# Mutating a Minibinder Against RimI

The target was the ribosomal protein S18 acetylase RimI from Bacillota.

Target sequence: MSNIRNASNDDRTKIINLIIDMIGDKNPEKVAKQVVNDLFENNKFKTLVILEQNIVAGFSVLKRDSFEGANRVAEIVWLAIDKKFRRIGLGNKLVDYIEEYAKREDIRKLYVKTSPNNKSAVCFWIMMDYQFEARMLDFSLNNLDDYYFGKKL

Starting binder sequence: FNVDDLSPAEKRVYYRDKFDAAVETVRQNLPEDYDELAAILLGQKQQLADAEDPEEFDELVKELR

Computed backbone of the complex, before any changes:
């Protein structure tokens, strides 16, 4: 049975490891530790974990105020499911929970960024009823574009 | 709206229509990626269409999301 709760300090190591699995940096542990420190120290982030069989199986992060002048708009900046727990709907459950949380917090719109190269993520966000809104040329890494998807709540 | 409130027959129509709409969204908004994205979406649609048992269908929906 899956359960979702706020991340705590005891979850740091697991979240670090999930981020390591997602990023392609040569020294991913240092980068992941820096990311997790910022997630826990900066109150613009809401970090959630999802548990399966009492094991942290994934996490997601909601970031408020990502665009200047875009009042009550927030970004889902991380969504990662441990590969051992993939394809049992945990990503969908995290997003549904974040959308309900965002509604309670008077957030009117969520958006996400994804690489055009991550075809499965693009399909996932479309199937979650996120609308394609922009292709940002040469935005992430040199010569890599970002797709922006949004959903009005 | 909660898809879990739908009957098995209604769920099949809901997801068929949802995949069809997603393919059309890709065609209209992401034409440069159409071949690759449509192949993924249509493959998932076919996997669901091939699942005759409602419990198998529900498990495949979880696997595809």
């Amino acid at each position: 049975m899956s359960n979702i709760r706020n991340a705590s300090n005891d979850d740091r190591t697991k979240i670090i490891n999930l981020i390591i699995d997602m990023i392609g940096d040569k020294n991913p542990e240092k980068v992941a530790k820096q990311v997790v420190n910022d997630l826990f120290e900066n109150n613009k982030f809401k970090t959630l974990v999802i548990l399966e069989q009492n094991i942290v199986a994934g996490f997601s992060v909601l970031k408020r105020d990502s665009f200047e002048g875009a009042n009550r708009v927030a970004e889902i900046v991380w969504l990662a499911i441990d590969k051992k727990f993939r394809r049992i709907g945990l990503g969908n459950k995290l997003v549904d929970y974040i959308e309900e949380y965002a509604k309670r917090e008077d957030i009117r719109k969520l958006y996400v960024k994804t690489s055009p190269n991550n075809k499965s993520a693009v399909c996932f966000w479309i199937m979650m009823d996120y609308q394609f809104e922009a292709r940002m040329l040469d935005f992430s890494l040199n010569n890599l574009d970002d797709y922006y998807f949004g959903k009005k709540l | 709206f909660n898809v879990d409130d739908l009957s098995p027959a209604e769920k099949r129509v809901y997801y068929r229509d949802k995949f069809d709409a997603a393919v059309e969204t890709v065609r209209q908004n992401l034409p440069e990626d159409y071949d690759e994205l449509a192949a993924i979406l249509l493959g998932q649609k076919q996997q669901l269409a091939d699942a005759e048992d409602p419990e198998e269908f529900d498990e495949l929906v979880k696997e595809l999301r």

All structures and binding outcomes here were predicted by computation, not measured in an assay.

## Design 1

Two binder residues were mutated: asparagine 29 to alanine and arginine 65 to glutamine. Asn29 had rested against target Phe132, and Arg65 had hydrogen-bonded to target Asn92. Given these mutations, the design was expected to surpass the starting binder, and both were carried forward.

Both new residues touched the same partners, although the hydrogen bond disappeared. Alanine may have suited the aromatic ring better than a polar amide, but neither mutation was tested alone.

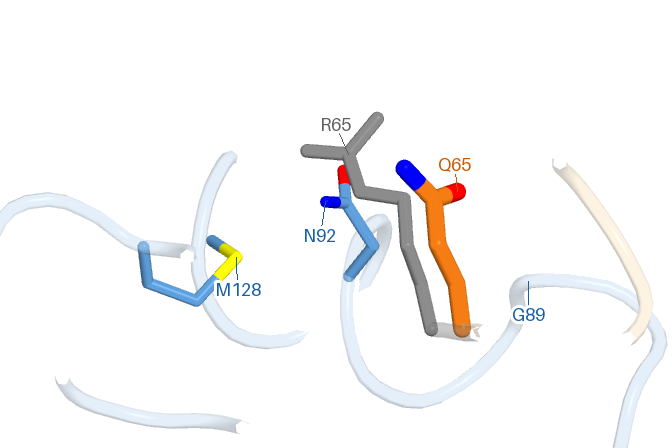
Arginine 65 to glutamine near target Gly89, Asn92 and Met128, with the old side chain gray, the new one orange and target residues blue. These views use one predicted model apiece and draw its polar contacts as dashes; the text follows the consensus of the predictions, so the two can differ.

## Design 2

Binder leucine 30 was changed to valine and glutamine 65 to methionine. Leu30 had contacted target Phe132 and Tyr147, and Gln65 target Asn92. This binder was predicted to bind less avidly than the best design so far and was discarded.

Val30 kept both partners, while Met65 shifted to target Met127. The shorter valine or the lost Asn92 contact could have been responsible.

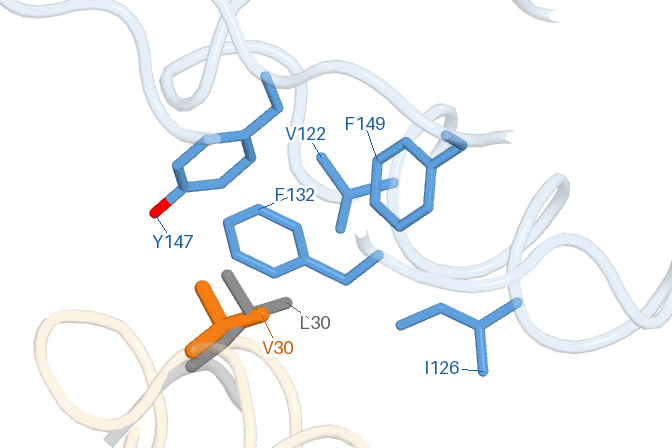
Leucine 30 to valine, with target Phe132, Tyr147 and their neighbors.

## Design 3

Binder alanine 29, which lay against target Phe132, was mutated to serine. The computed verdict was an equivalent binder, and Design 1 remained the best so far. Ser29 kept the contact, suggesting that a small hydroxyl group was tolerated there.

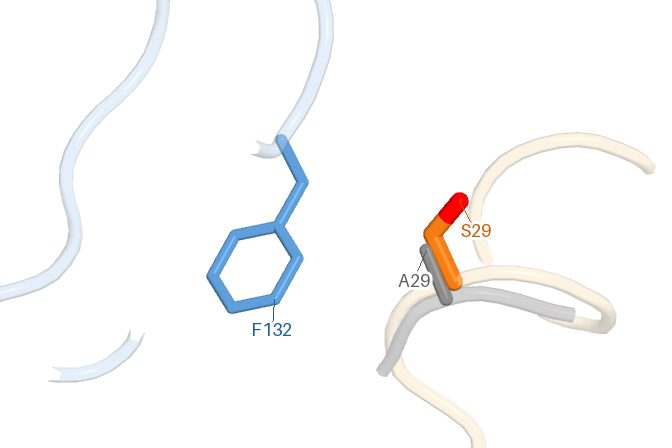
Alanine 29 to serine beside target Phe132.

## Design 4

The binder mutations were aspartate 33 to phenylalanine and lysine 62 to tyrosine. Asp33 had formed a salt bridge with target Lys119 and a hydrogen bond with target Tyr147. Lys62 had touched target Ile88 and shared a backbone hydrogen bond with target Gly89. Predicted binding was greatly diminished relative to Design 1, and both were dropped.

The binder could not be placed reliably on the target. Losing the polar interactions of Asp33 was a plausible but unisolated cause.

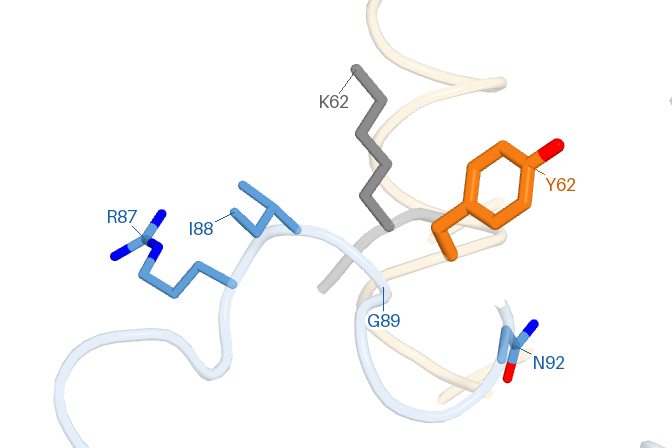
Lysine 62 to tyrosine, with target Arg87, Ile88, Gly89 and Asn92.

## Design 5

Binder alanine 22, which grazed target Ile126 and Met127, was changed to lysine, and lysine 62, at target Ile88 and Gly89, to glutamate. Given this pair, the design was expected to fall short of Design 1 and was set aside.

Lys22 packed against both neighbors and formed a salt bridge with target Asp129, but Glu62 lost the backbone hydrogen bond to Gly89. That loss may have outweighed the added contacts.

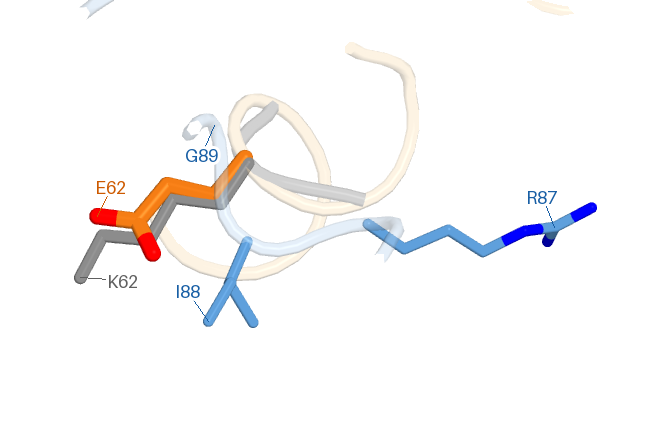
Lysine 62 to glutamate beside target Arg87, Ile88 and Gly89.

## Design 6

Binder alanine 29, on target Phe132, was mutated to glycine, and glutamate 32, salt-bridged to target Arg135, to glutamine. The resulting binder was predicted to bind less avidly than Design 1, which was retained.

Gly29 hardly reached Phe132, and Gln32 traded the salt bridge for a hydrogen bond to target Tyr147. Either loss could have mattered, despite a new contact between binder Leu30 and target Phe149.

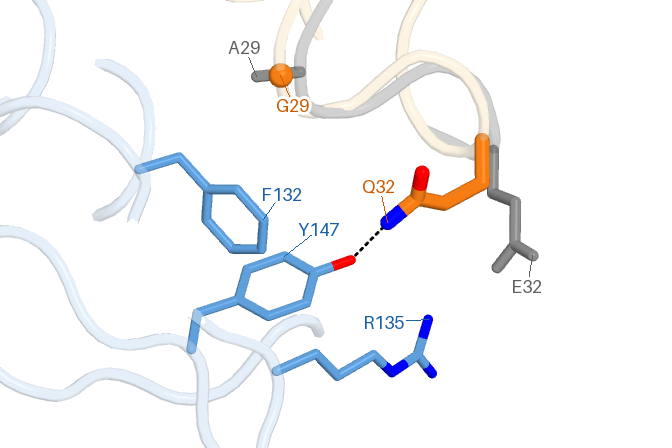
Glutamate 32 to glutamine and alanine 29 to glycine, with target Phe132, Arg135 and Tyr147.

## Design 7

Binder phenylalanine 19 was changed to tyrosine and aspartate 53 to serine. Phe19 had leaned on target Met127, whereas Asp53, in a loop, had no lasting target contact. The predicted verdict was an improvement on Design 1, and both mutations were carried forward.

Tyr19 still met Met127, and Ser53 gained no partner, so the contacts did not explain the gain.

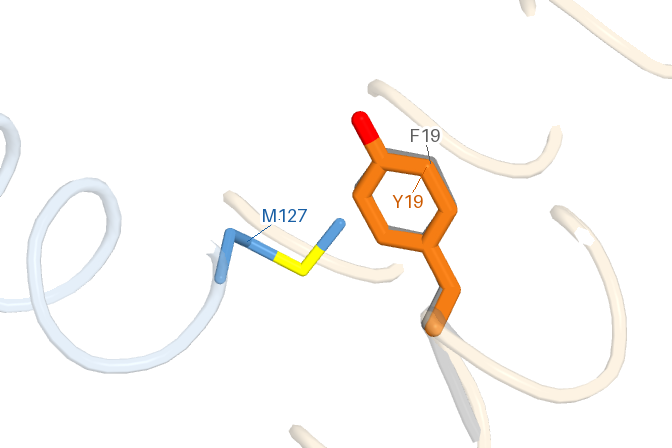
Phenylalanine 19 to tyrosine beside target Met127.

## Design 8

Binder glutamate 36, in the second helix, was mutated to phenylalanine. It had packed against target Lys119 and paired with its charge. Modelled binding was sharply diminished from Design 7, and the mutation was rejected.

Phe36 still touched Lys119 but could not form a salt bridge, and binder Asp33 stopped packing against target Tyr147. A bulky, uncharged ring apparently suited this polar site poorly.

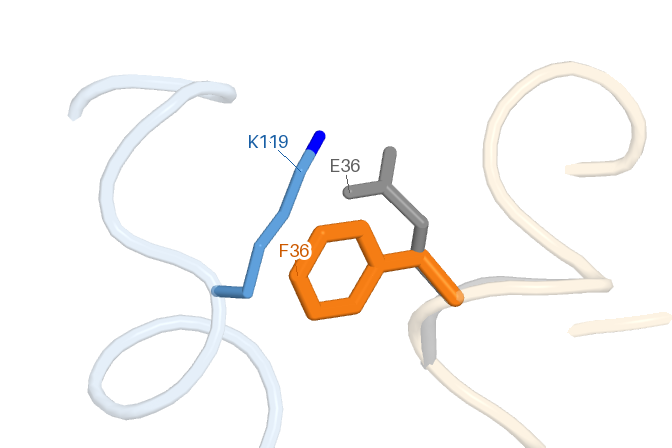
Glutamate 36 to phenylalanine beside target Lys119.

## Design 9

Binder leucine 64, which brushed target Arg87 from the third helix, was changed to histidine. Given this mutation, the design was expected to outperform Design 7, and it became the best design so far.

His64 made no persistent target contact. The benefit may have been indirect, since no new interaction accounted for it.

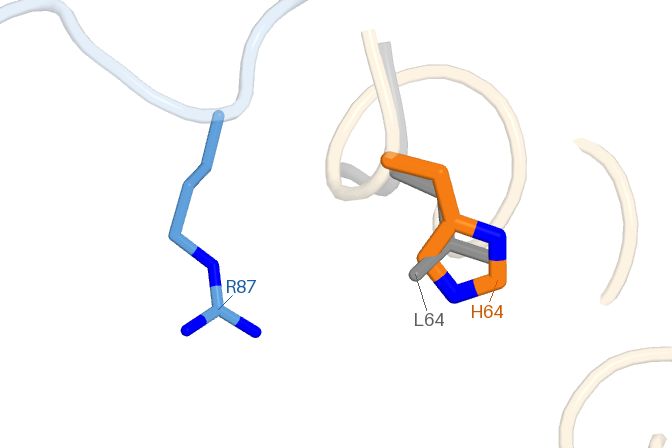
Leucine 64 to histidine near target Arg87.

## Design 10

Binder leucine 30, against target Phe132 and Tyr147, was mutated to proline, and lysine 62, at target Ile88 and Gly89, to aspartate. This binder was predicted to bind far less avidly than Design 9 and was discarded.

Both positions kept their partners, and binder Pro30 and Asp33 reached target Arg135. However, binder Ala29 lost target Phe132, and binder Leu37 lost target Cys123. Proline may have distorted its loop and shifted the flanking helices, though Asp62 could also have contributed.

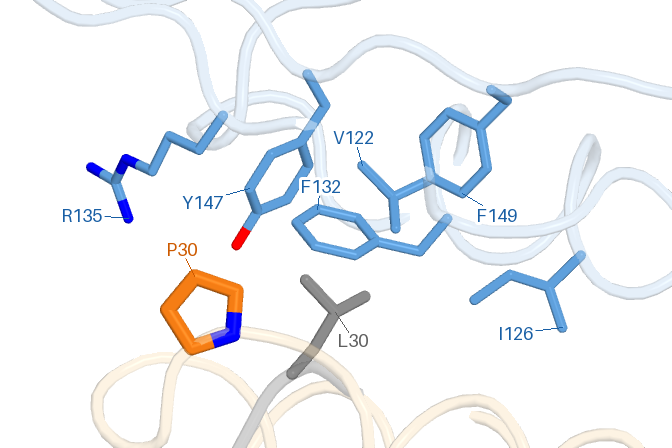
Leucine 30 to proline, with target Phe132, Arg135, Tyr147 and their neighbors.

## Design 11

Binder tyrosine 19, on target Met127, was returned to phenylalanine, and serine 53, without a stable target partner, to aspartate. The computed verdict was an impaired binder, so Design 9 stood.

The unchanged contacts offered no explanation, but the result agreed with Design 7 in favoring Tyr19 and Ser53 as a pair.

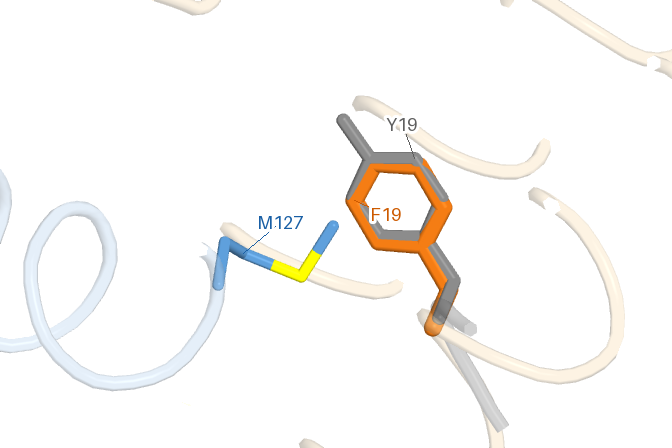
Tyrosine 19 to phenylalanine beside target Met127.

## Design 12

Binder leucine 30, on target Phe132 and Tyr147, was changed to tyrosine, and glutamate 63, salt-bridged to target Arg87, to leucine. Predicted binding fell far below that of Design 9, and neither mutation was kept.

Tyr30 added target Ile126 and Phe149, and binder Asp33 paired with target Arg135. Leu63 replaced the salt bridge with a backbone hydrogen bond. Despite the extra contacts, tyrosine may have crowded its site, or leucine may have been a poor neighbor for arginine.

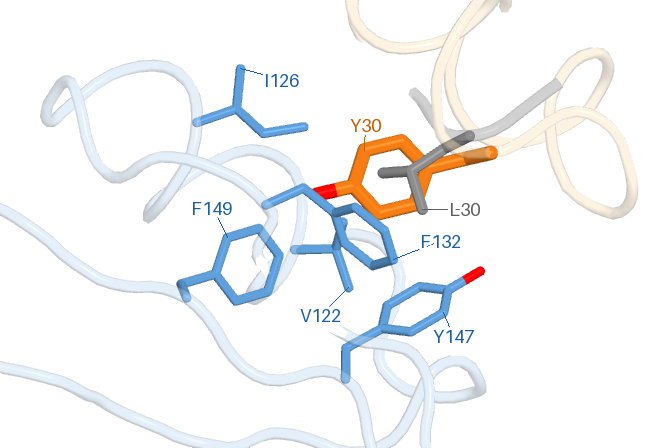
Leucine 30 to tyrosine among target Val122, Ile126, Phe132, Tyr147 and Phe149.

## Design 13

Binder leucine 30, against target Phe132 and Tyr147, was mutated to isoleucine, and glutamine 44, with no regular target contact, to glutamate. Given both mutations, the design was expected to roughly equal Design 9, which was retained.

Ile30 added target Phe149, and Glu44 remained unengaged. Isoleucine probably fitted because it matches leucine in size and hydrophobicity.

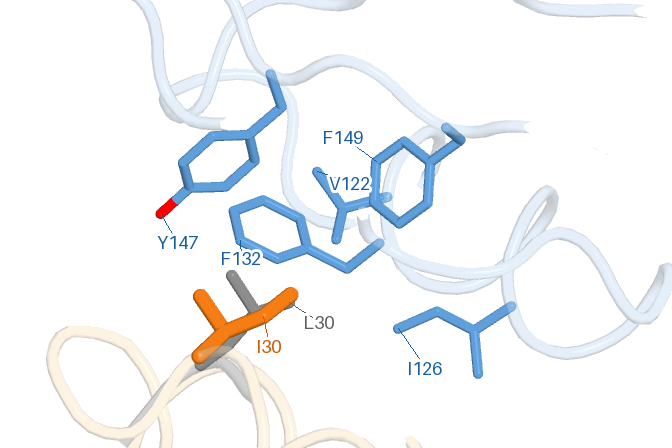
Leucine 30 to isoleucine, with target Phe132, Tyr147, Phe149 and their neighbors.

## Design 14

Binder glutamate 63, the salt-bridge partner of target Arg87, was changed to glutamine. This binder was predicted to bind about as avidly as Design 9 and did not replace it. Gln63 still lay against Arg87, suggesting that the charge was dispensable.

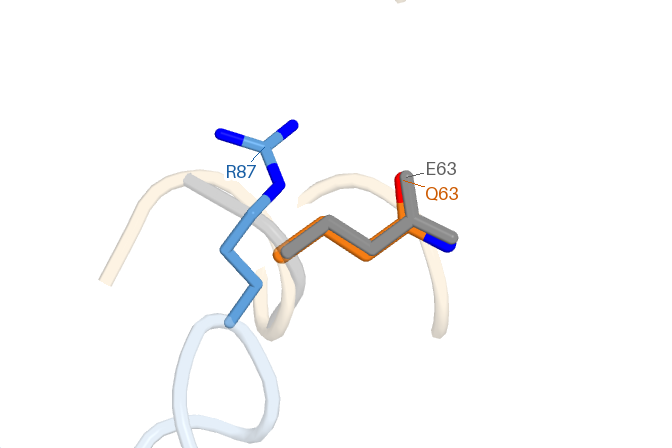
Glutamate 63 to glutamine beside target Arg87.

## Design 15

Binder phenylalanine 1, which lacked a consistent target contact, was mutated to methionine, and leucine 30, on target Phe132 and Tyr147, to isoleucine. The predicted verdict was an equivalent binder, leaving Design 9 in place.

Neither position changed partners, again suggesting that isoleucine could stand in for leucine.

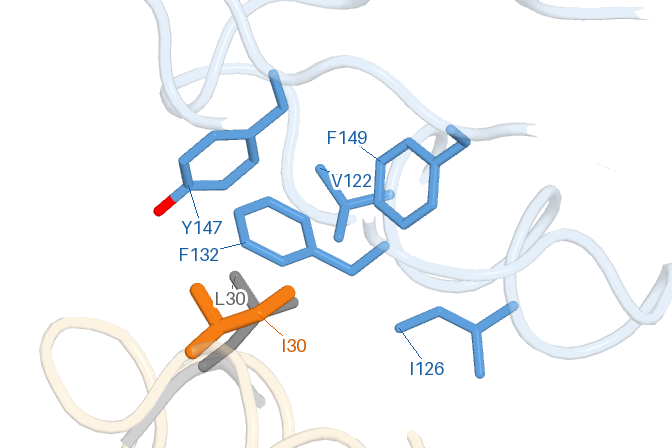
Leucine 30 to isoleucine near target Phe132, Tyr147 and surrounding residues.

## Design 16

Binder leucine 30, on target Phe132 and Tyr147, was changed to valine, and leucine 37, against target Lys119, Val122 and Cys123, to tryptophan. Computed binding was greatly diminished relative to Design 9, and both were dropped.

Val30 kept its partners. Trp37 lost Cys123 and reached target Pro116 and Tyr147, while binder Asp33 lost its salt bridge to Lys119. The large indole may have disrupted this cluster, although valine had also accompanied a predicted decline in Design 2.

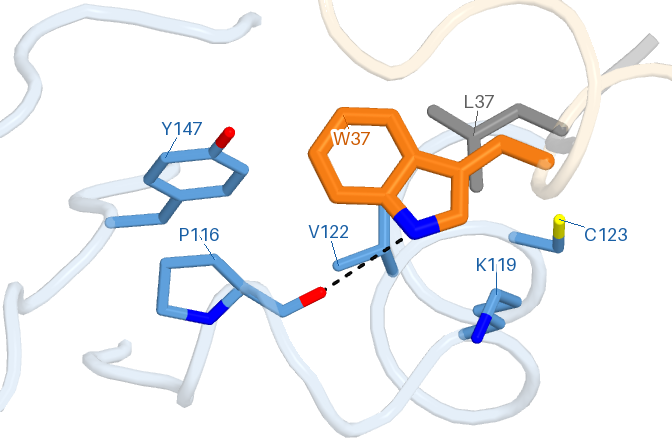
Leucine 37 to tryptophan among target Pro116, Lys119, Val122, Cys123 and Tyr147.

## Design 17

Binder alanine 22, in light contact with target Ile126 and Met127, was mutated to glycine. Given this mutation, the design was expected to fall short of the best design so far and was not kept.

Gly22 only grazed Ile126. Removing the methyl group probably reduced packing, and glycine may also have loosened the first helix.

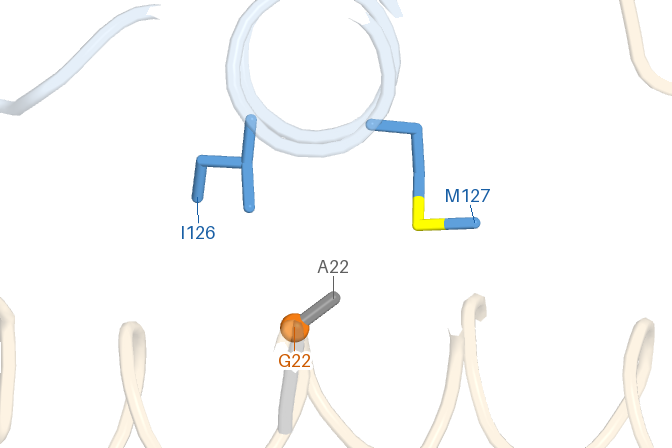
Alanine 22 to glycine beside target Ile126 and Met127.

## The resulting binder

Design 9 was the best overall, with a confidently modelled interface and far better predicted binding than the start. It carried Tyr19, Ala29, Ser53, His64 and Gln65.

Final sequence: FNVDDLSPAEKRVYYRDKYDAAVETVRQALPEDYDELAAILLGQKQQLADAESPEEFDELVKEHQ

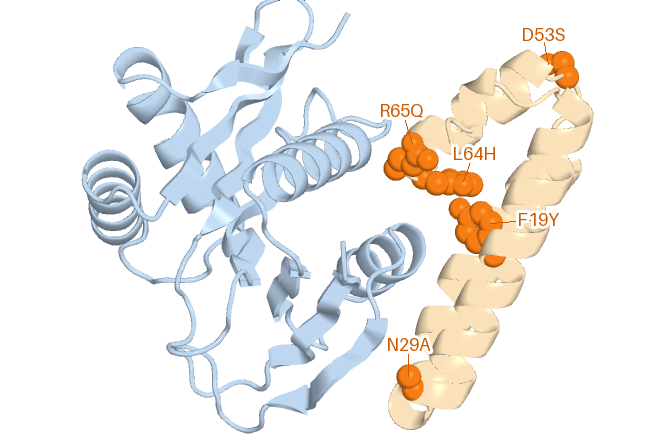
The final complex, with the target pale blue, the binder pale orange and side chains that differ from the start as orange spheres.

The predictions favored a hydrophobic center of moderately sized side chains. Binder Leu37, Ile40 and Leu41 covered the target helix around Cys123, while leucine or isoleucine at position 30 met target Phe132 and Tyr147, with alanine or serine beside it at 29. Binder Tyr19, favored together with Ser53, rested on target Met127.

Around this center, the favored models had complementary charges: binder Lys18 at target Asp129, binder Glu32 at target Arg135, and binder Asp33 and Glu36 near target Lys119. At the binder's C-terminal end, they favored Lys62 with its backbone bond to target Gly89, glutamate or glutamine at 63, histidine at 64, and Gln65 against target Asn92.

The predictions disfavored phenylalanine at binder position 36 and glycine at 22. Less certainly, because the mutations came in pairs, they argued against aromatic residues at 30, 33 or 37, proline or valine at 30, glycine at 29, and replacing Glu32 or Lys62.